Student: What are we working with, and how does the starting design sit on its target?

Tutor: The target is a DUF6985 domain-containing protein from Gemmatimonadaceae, and the binder is a 63-residue minibinder. Here are both chains.

Target sequence: MGLFGPDPYTDAHFGVFTRRRGVWIARTALPGLGTVELCVAGDRKAPNQPSLALAHEAALQYRALREEIGRLLFEHLEPYADAVREGELEADAFNPAALRGPDDVWSHVEVLAVHVDTARQSFPIEVQVQVAWDEEHTLGLRIRDGRLVELCGSVLPPSA

Starting binder sequence: MSFKISLSYIRRDDDDGYYPALRIEDDDGNVYYIIPSDASAFRKIFRMDFKSLRRLVRRFLRR

Folding the sequences together gives this model.
Amino acid sequence: MGLFGPDPYTDAHFGVFTRRRGVWIARTALPGLGTVELCVAGDRKAPNQPSLALAHEAALQYRALREEIGRLLFEHLEPYADAVREGELEADAFNPAALRGPDDVWSHVEVLAVHVDTARQSFPIEVQVQVAWDEEHTLGLRIRDGRLVELCGSVLPPSA
Amino acid sequence: MSFKISLSYIRRDDDDGYYPALRIEDDDGNVYYIIPSDASAFRKIFRMDFKSLRRLVRRFLRR
């Protein structure tokens, strides 16, 4: 009875959350994002209710920002593409210089996790992605009130 | 003694644009953002990989 940690929490919509590293994690399909780790803040008993409620809106807010995110991800790629063109970076499995615009980035982006914490007022939602041009970092797309406030260049991986 | 360096974009308050910034995280978990107009601060913080930092700063200044 909880000897090795809190009991799982079952949500009718998202499924089963387990607590790991101080957050509640469910592997769930989110519209337009595929199957991801949904990480919701909360105490040892359950995800907190405001954050769980916001989690229902996170995919919609992300999808509404898709065009802007695509443009920004392409801007993030441009220094890597320039480094390849100038011979300062080797292009092994993936060549960022081959991408021609924002629409080309999406086949090279993987959504790993969605973190939701209403107490984090600066960015209650963070969508974490892996991009093919930056193998060293997981990127964080930080969202507040339906607006993208930051593309963070390095966040911790969701399964740490 | 060592730093994690990454490329971030921070939303500007006055329009839909973003500042390009070098995001620097030290061994203690402190986070700093260096916006390209301050190249001397890059050298103080990231002397180990000066060529890479300089190239990133030059790239962003062309924007």
């Amino acid at each position: 009875m909880g000897l090795f940690g809190p009991d799982p929490y079952t949500d009718a919509h998202f499924g089963v959350f387990t607590r790991r590293r101080g957050v509640w994690i469910a592997r769930t399909a989110l519209p337009g994002l595929g199957t991801v780790e949904l990480c919701v803040a909360g105490d040892r008993k359950a995800p907190n209710q405001p954050s769980l409620a916001l989690a229902h809106e996170a995919a919609l807010q992300y999808r509404a920002l898709r065009e802007e995110i695509g443009r920004l991800l392409f801007e993030h790629l441009e220094p890597y593409a320039d480094a390849v063109r100038e011979g300062e970076l080797e292009a092994d499995a993936f060549n960022p210089a081959a991408l021609r615009g924002p629409d080309d980035v999406w086949s090279h982006v993987e959504v790993l996790a969605v973190h939701v914490d209403t107490a984090r007022q600066s960015f209650p939602i963070e969508v974490q992605v892996q991009v093919a041009w930056d193998e060293e970092h997981t990127l964080g797309l930080r969202i507040r009130d339906g607006r993208l406030v930051e593309l963070c260049g390095s966040v911790l991986p969701p399964s740490a | 003694m060592s730093f994690k360096i990454s490329l971030s974009y921070i939303r500007r308050d006055d329009d839909d644009g973003y500042y390009p910034a070098l995001r620097i995280e030290d061994d203690d978990g402190n986070v700093y953002y260096i916006i390209p107009s301050d190249a001397s601060a890059f050298r103080k913080i990231f002397r180990m990989d000066f060529k890479s930092l300089r190239r990133l700063v030059r790239r962003f200044l062309r924007r």

Tutor: In the starting model, the binder's strand 1 does most of the work. Its Y9 and R11 pair backbone to backbone with the target's L151 and V149, and Y9 also rests on L72, E75 and H76. On strand 2, D16 forms a salt bridge with the target's R147, while Y18 hydrogen-bonds to E68. On strand 3, Y33 hydrogen-bonds to E150. Helix 1 has no steady contact yet. Structures and outcomes alike are computed: each effect is an interface score from a structure prediction model, and no experiment has confirmed any of it.

Student: First round: Y9->F + F46->A, one on strand 1, one on helix 1. Does this pair cost us anything in binding to the target?

Tutor: No, binding is predicted to improve, and this becomes the current lead. F9 gives up the tyrosine's hydrogen bond to the backbone of E75, but stays on L72, E75 and H76 and adds L151. F46 had no steady contact, whereas A46 rests on P79. Perhaps a purely greasy ring suits the pocket around L72 and L151 better, though the round can't separate the two mutations.

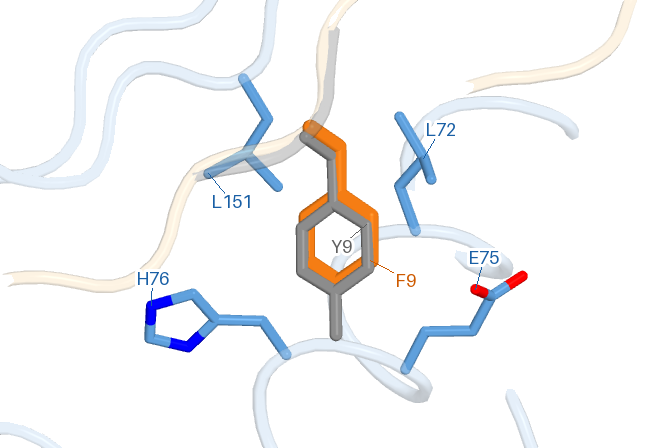
Y9->F beside the target's L72, E75, H76 and L151, with the old side chain in gray, the new one in orange and the target in blue. In every panel, a dashed line is a polar contact in that particular model; the description keeps to bonds found in a majority of the models.

Student: Next, I5->R + I10->T + R11->A, all on strand 1. What do they do to the binder's affinity for the target?

Tutor: They lower it by a wide margin, according to the prediction, so the lead stays. The model no longer settles on a reliable placement, which leaves no new contacts to read. Before, R11 held a salt bridge with the target's E68, I10 lay against E150, and I5 bonded through its backbone to H137. Losing the positive charge opposite E68 probably hurts, but three mutations came together.

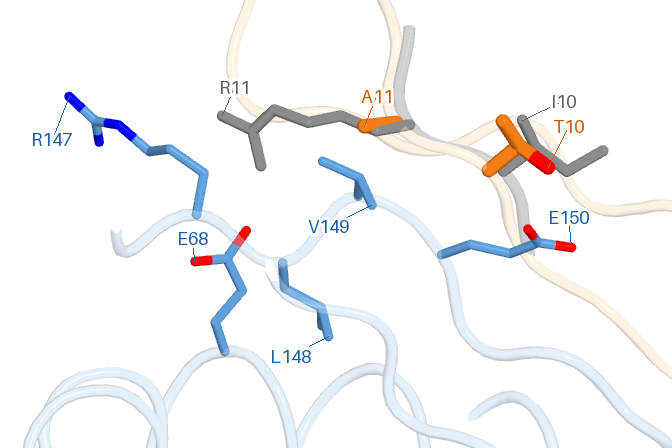
I10->T and R11->A near the target's E68, R147, L148, V149 and E150.

Student: How would you describe the impact of L7->M + R47->L on binding? That's strand 1 and helix 1.

Tutor: Negative, most likely; the lead is kept. M7 holds its backbone bond to G153 and its place on P79, and adds H76. R47, though, had a salt bridge with the target's E86 and lay on D82; L47 touches only A83. R43 loses its salt bridge with E78 as well. My inference is that an uncharged side chain wastes this acidic stretch of the target.

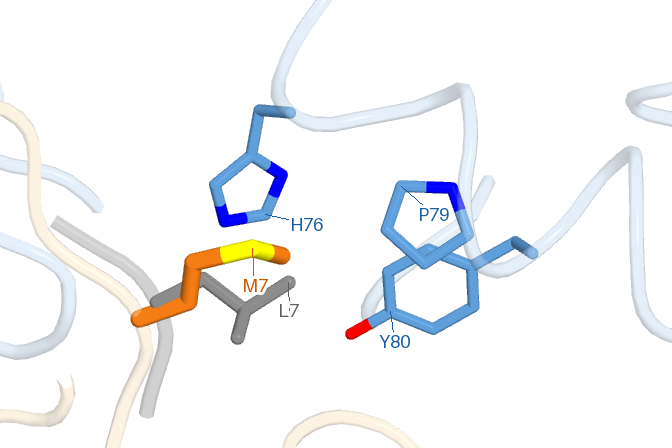
L7->M near the target's H76, P79 and Y80.

Student: What's the verdict on K4->R + Y18->I + F42->W, spread over strand 1, strand 2 and helix 1?

Tutor: Favourable: predicted binding improves, and this is the new current lead. I18 drops the tyrosine's hydrogen bonds to E68 and to the backbone of L148, yet stays packed on L72 and L148. R4 reaches P158, and W42 finds nothing steady. Elsewhere, R23 gains a salt bridge with E150, while I5 and S6 let go of H137. A greasy side chain plausibly fits between two leucines, but the credit is shared.

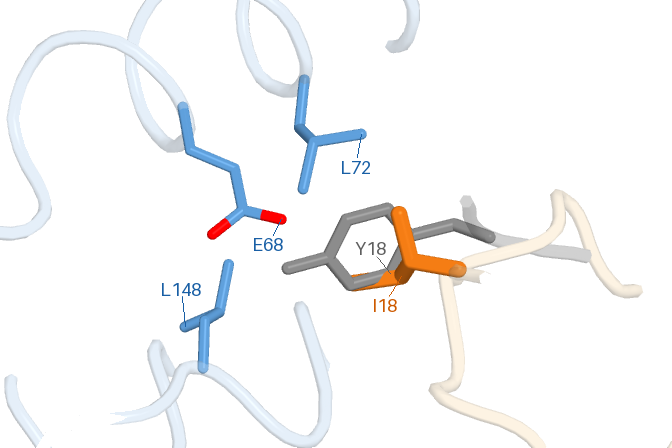
Y18->I near the target's E68, L72 and L148.

Student: Staying on strand 1, what would you expect if S6->I + I10->V were applied to the binder and then tested against the target?

Tutor: Expect weaker binding, by the model's estimate; the lead doesn't change. I6 keeps G153 and adds S154, but the shorter V10 only grazes V149 and E150. S8 gains a hydrogen bond to E150, while R23 comes off C152. With gains and losses side by side, the contacts don't really explain the drop.

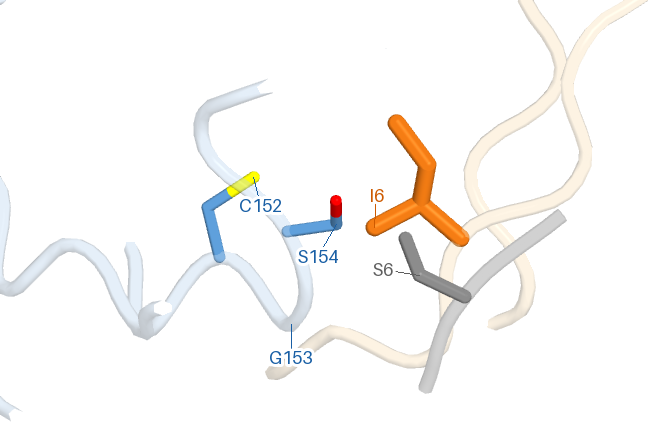
S6->I near the target's C152, G153 and S154.

Student: Does R23->E + R47->A cost us anything in binding? One is on strand 2, the other on helix 1.

Tutor: Yes, a great deal of predicted binding is lost, and the lead stands. Again the model can't place the binder with confidence. In the lead, R23 bridges to the target's E150, and R47 bridges to E86 and E88. A glutamate facing E150 would likely repel it, though removing R47's charge may matter just as much.

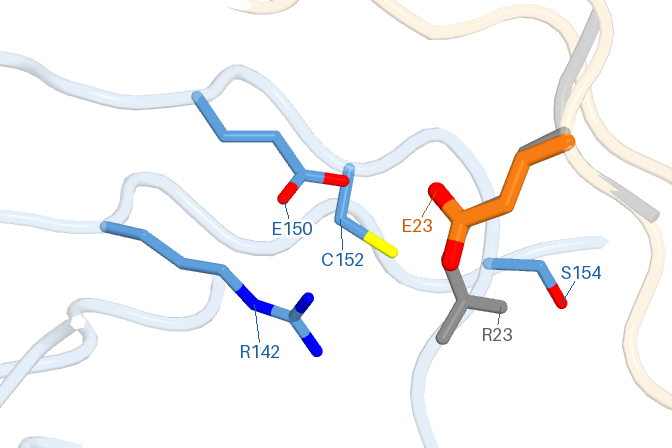
R23->E near the target's R142, E150, C152 and S154.

Student: And R11->N + R43->H + A46->G, from strand 1 and helix 1: what do they do to affinity?

Tutor: They lower it sharply in the prediction, so the lead remains. N11 keeps only the backbone pairing with V149, losing the salt bridge with E68 and the side chain's hydrogen bond to the backbone of L148. H43 gains a hydrogen bond to D82, and G46 hardly meets P79. The missing charge opposite E68 is a likely contributor, not a proven one.

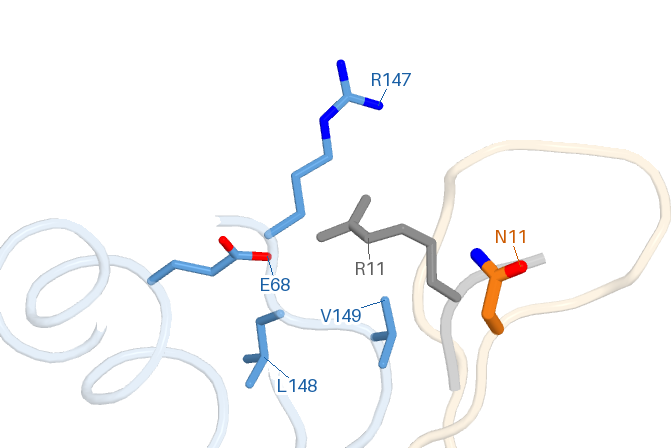
R11->N near the target's E68, R147, L148 and V149.

Student: How would you describe the impact of F9->M + I10->T, neighbours on strand 1?

Tutor: Strongly negative, most likely, and the lead holds. M9 touches everything F9 did: L72, E75, H76 and L151. T10 has little left of I10's contact with E150, and R11 loses its salt bridge with E68. Methionine lacks the aromatic ring, which may matter here, but the round doesn't isolate it.

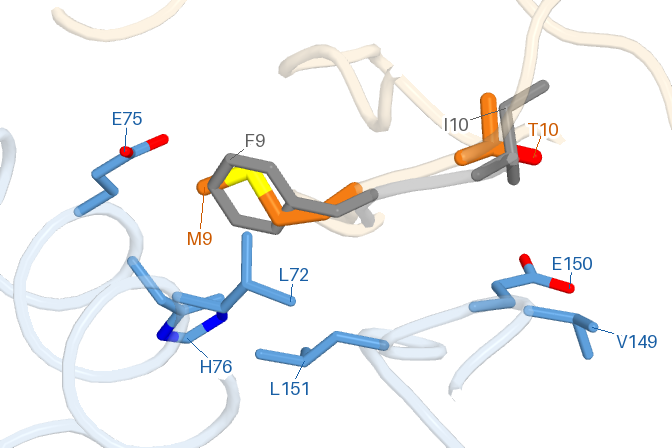
F9->M and I10->T near the target's L72, E75, H76, V149, E150 and L151.

Student: S6->I returns, this time as S6->I + Y33->F + A39->K + L53->K. What's the verdict?

Tutor: Favourable: predicted binding improves by a large step, and this takes over as the current lead. I6 again covers G153 and S154. F33 loses tyrosine's hydrogen bond to E150 but stays against it. K39, on helix 1, now forms a salt bridge with the target's E75, where A39 had no contact. K53, on helix 2, has none before or after. The new pairing of opposite charges is a reasonable source of the gain, but four mutations share it.

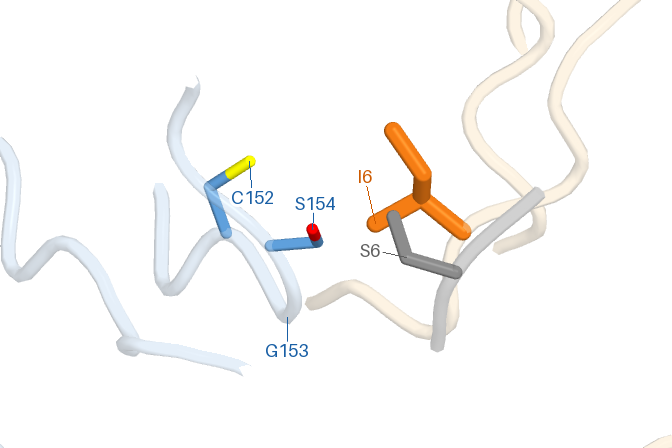
S6->I, in its second appearance, near the target's C152, G153 and S154.

Student: What would you expect if L7->M + I18->N + A46->P were applied to this lead and tested?

Tutor: Expect much weaker binding, the model suggests; no change of lead. M7 keeps the backbone bond to G153, and P46 still lies on P79. N18 hydrogen-bonds to the backbone of L148 and stays on L72, but no longer packs on L148. R47 also loses its salt bridge with E88. A polar side chain probably suits the leucine patch poorly, though P46 could be to blame too.

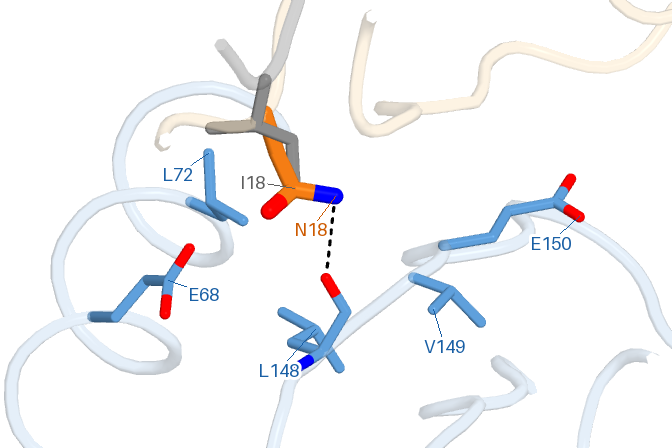
I18->N near the target's E68, L72, L148, V149 and E150.

Student: Does I10->M + R23->N + R47->L cost us anything in binding?

Tutor: Yes, a large loss is predicted, and the lead is unchanged. M10 still rests on E150. N23 has no steady contact, so the salt bridge with E150 is gone, and L47 lies along D82, A83 and E86 without R47's salt bridges to E86 and E88. Two positive charges facing acids have vanished, which likely weighs more than the extra packing.

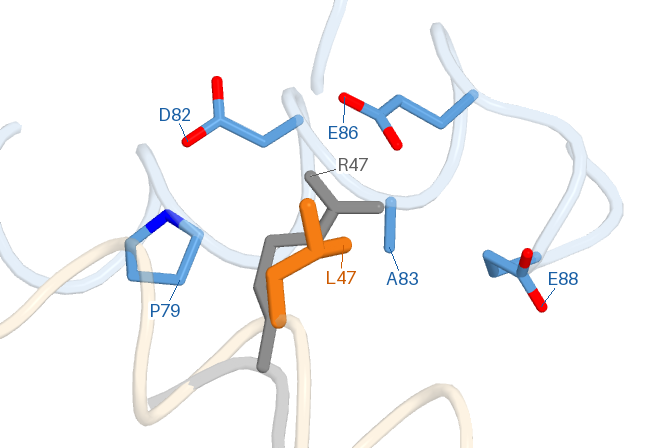
R47->L near the target's P79, D82, A83, E86 and E88.

Student: What does F3->L + L7->M + I10->V, all on strand 1, do to affinity?

Tutor: Nothing meaningful, by prediction, and the lead stays. Position 3 has no steady contact either way, and M7 keeps the backbone bond to G153. V10 barely meets E150, and S8 loses its hydrogen bond there, so the contacts alone would have suggested some loss.

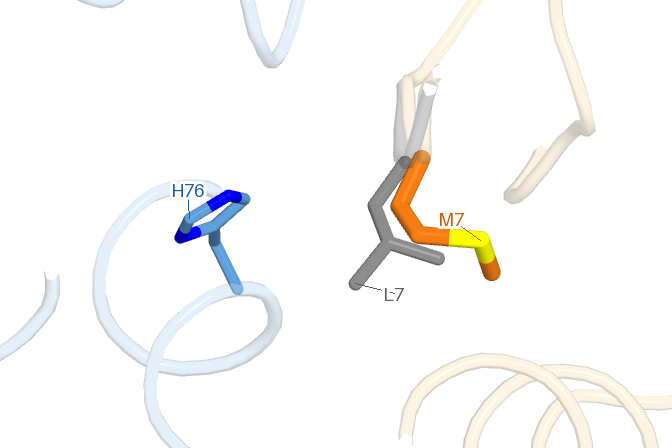
L7->M near the target's H76.

Student: How would you describe the impact of I5->V + D14->E, on strand 1 and in a loop?

Tutor: Negligible, most likely, so the lead carries on. Neither position has a steady contact with the target before or after, and both swaps keep the character of the side chain.

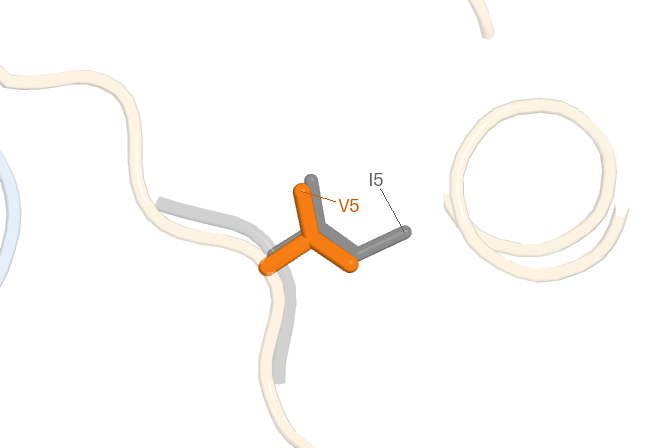
I5->V, with no target residue close enough to be drawn.

Student: What's the verdict on L7->H + S8->A + I10->L + F33->N?

Tutor: Unfavourable, with much weaker binding predicted; the lead survives. H7 keeps its backbone bond to G153 and L10 stays on E150. A8 loses serine's hydrogen bond to E150, N33 has no steady contact, and R47 lets go of D82 and E86. Trading an aromatic ring for a small polar group at 33 may be part of it, but four changes are tangled together.

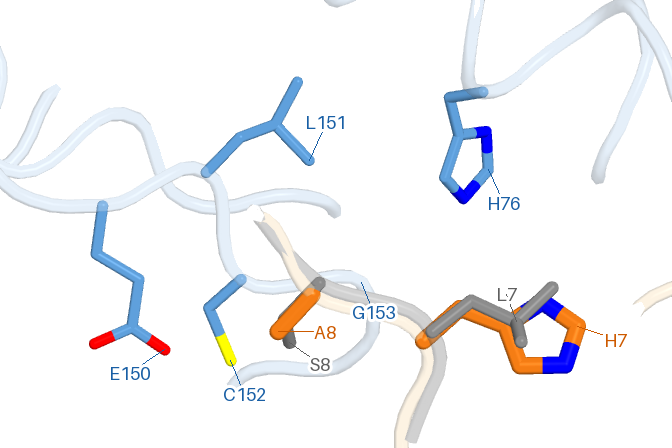
L7->H and S8->A near the target's H76, E150, L151, C152 and G153.

Student: Now I10->Y + R11->Q + D13->E + R23->N. What would you expect from a test?

Tutor: Expect far weaker binding, likely, with the lead kept. The modelled pose shifts. Q11 keeps V149 but loses the salt bridge with E68, N23 loses the one with E150, and Y10 only skims E150. E13 has no steady contact. Giving up two positive charges beside acids is the likeliest reason.

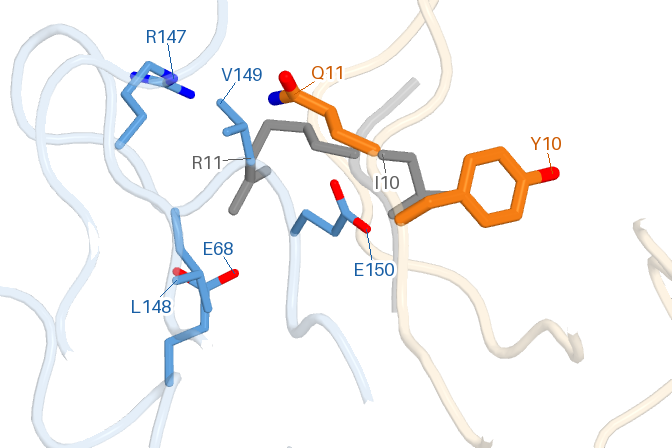
I10->Y and R11->Q near the target's E68, R147, L148, V149 and E150.

Student: Does I10->V + D27->E cost us anything?

Tutor: No real cost; predicted binding holds, and so does the lead. V10 has only a faint touch on V149 and E150, R4 comes off L156, and position 27 sits in a loop with no steady contact. Valine is still greasy, which may be enough here.

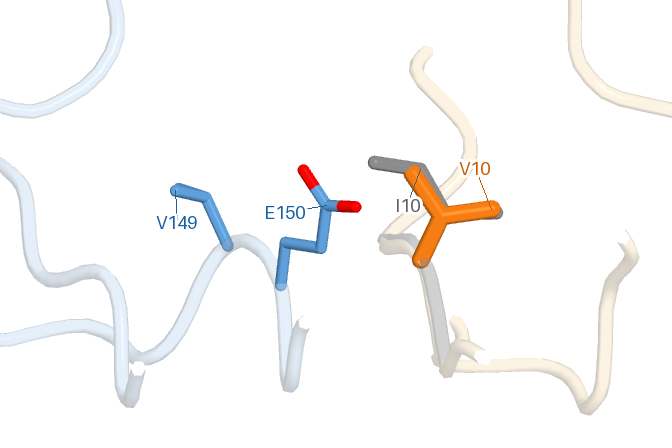
I10->V near the target's V149 and E150.

Student: What does F9->Y + I18->V + F33->M do to affinity?

Tutor: It lowers it greatly, the model predicts, so the lead stays put. Y9 keeps F9's packing and even adds hydrogen bonds to the backbone of E75 and H76. But V18 reaches only L72, not L148, and M33 loses E150. Smaller or non-aromatic replacements probably fill these spots less well, though the round can't rank the three.

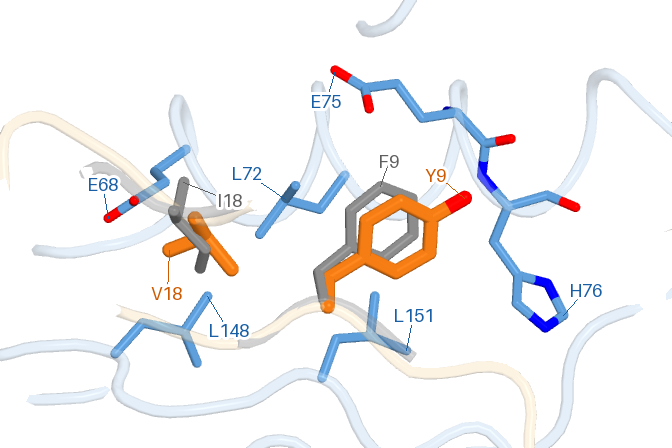
F9->Y and I18->V near the target's E68, L72, E75, H76, L148 and L151.

Student: And L7->M + D27->E? How would you describe the impact?

Tutor: Negligible, most likely, and the lead is not replaced. M7 keeps the backbone bond to G153, position 27 remains without contact, and R4 gains a hydrogen bond to the backbone of S154. Leucine and methionine are both greasy and similar in size, so little changes.

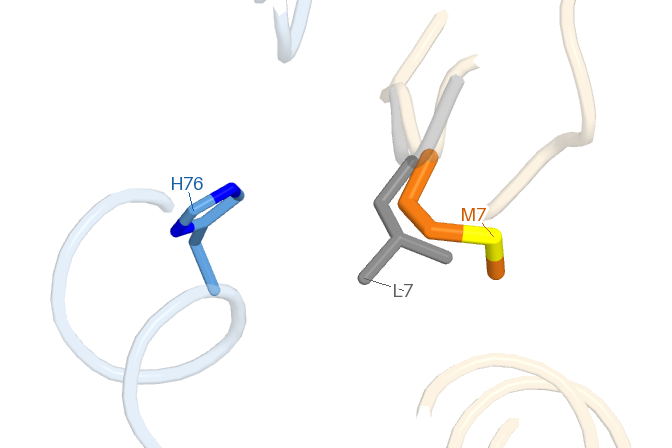
L7->M near the target's H76.

Student: So which design finishes on top?

Tutor: The one from the round with S6->I + Y33->F + A39->K + L53->K, predicted to bind far better than the start. It also carries K4->R, Y9->F, Y18->I, F42->W and F46->A.

Final binder sequence: MSFRIILSFIRRDDDDGIYPALRIEDDDGNVYFIIPSDKSAWRKIARMDFKSKRRLVRRFLRR

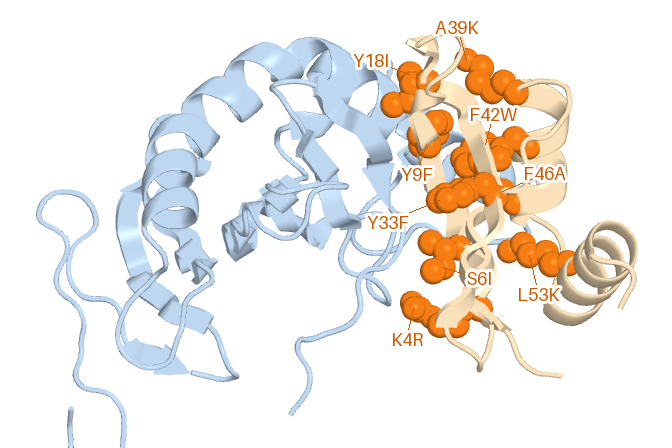
The whole final complex, target in pale blue and binder in pale orange, with the side chains that differ from the start as orange spheres.

Student: What does this target want from a binder, then?

Tutor: The predictions favor a strand that pairs with the target's V149, L151 and G153, with positive charges placed against its acids. Keep arginine at 11 for E68, at 23 for E150, and at 47 for E86 and E88; every replacement tried there came with a loss, though always in company. Lysine at 39, facing E75, arrived with the largest gain. Position 9 seems to want phenylalanine, 18 a greasy side chain as large as isoleucine, and 33 an aromatic ring against E150. Position 7 tolerates methionine and position 10 valine, at least in some combinations. Avoid acidic or neutral side chains where those arginines sit, and polar ones facing L72 and L148. Since most mutations travelled in groups, treat these as leads to test singly.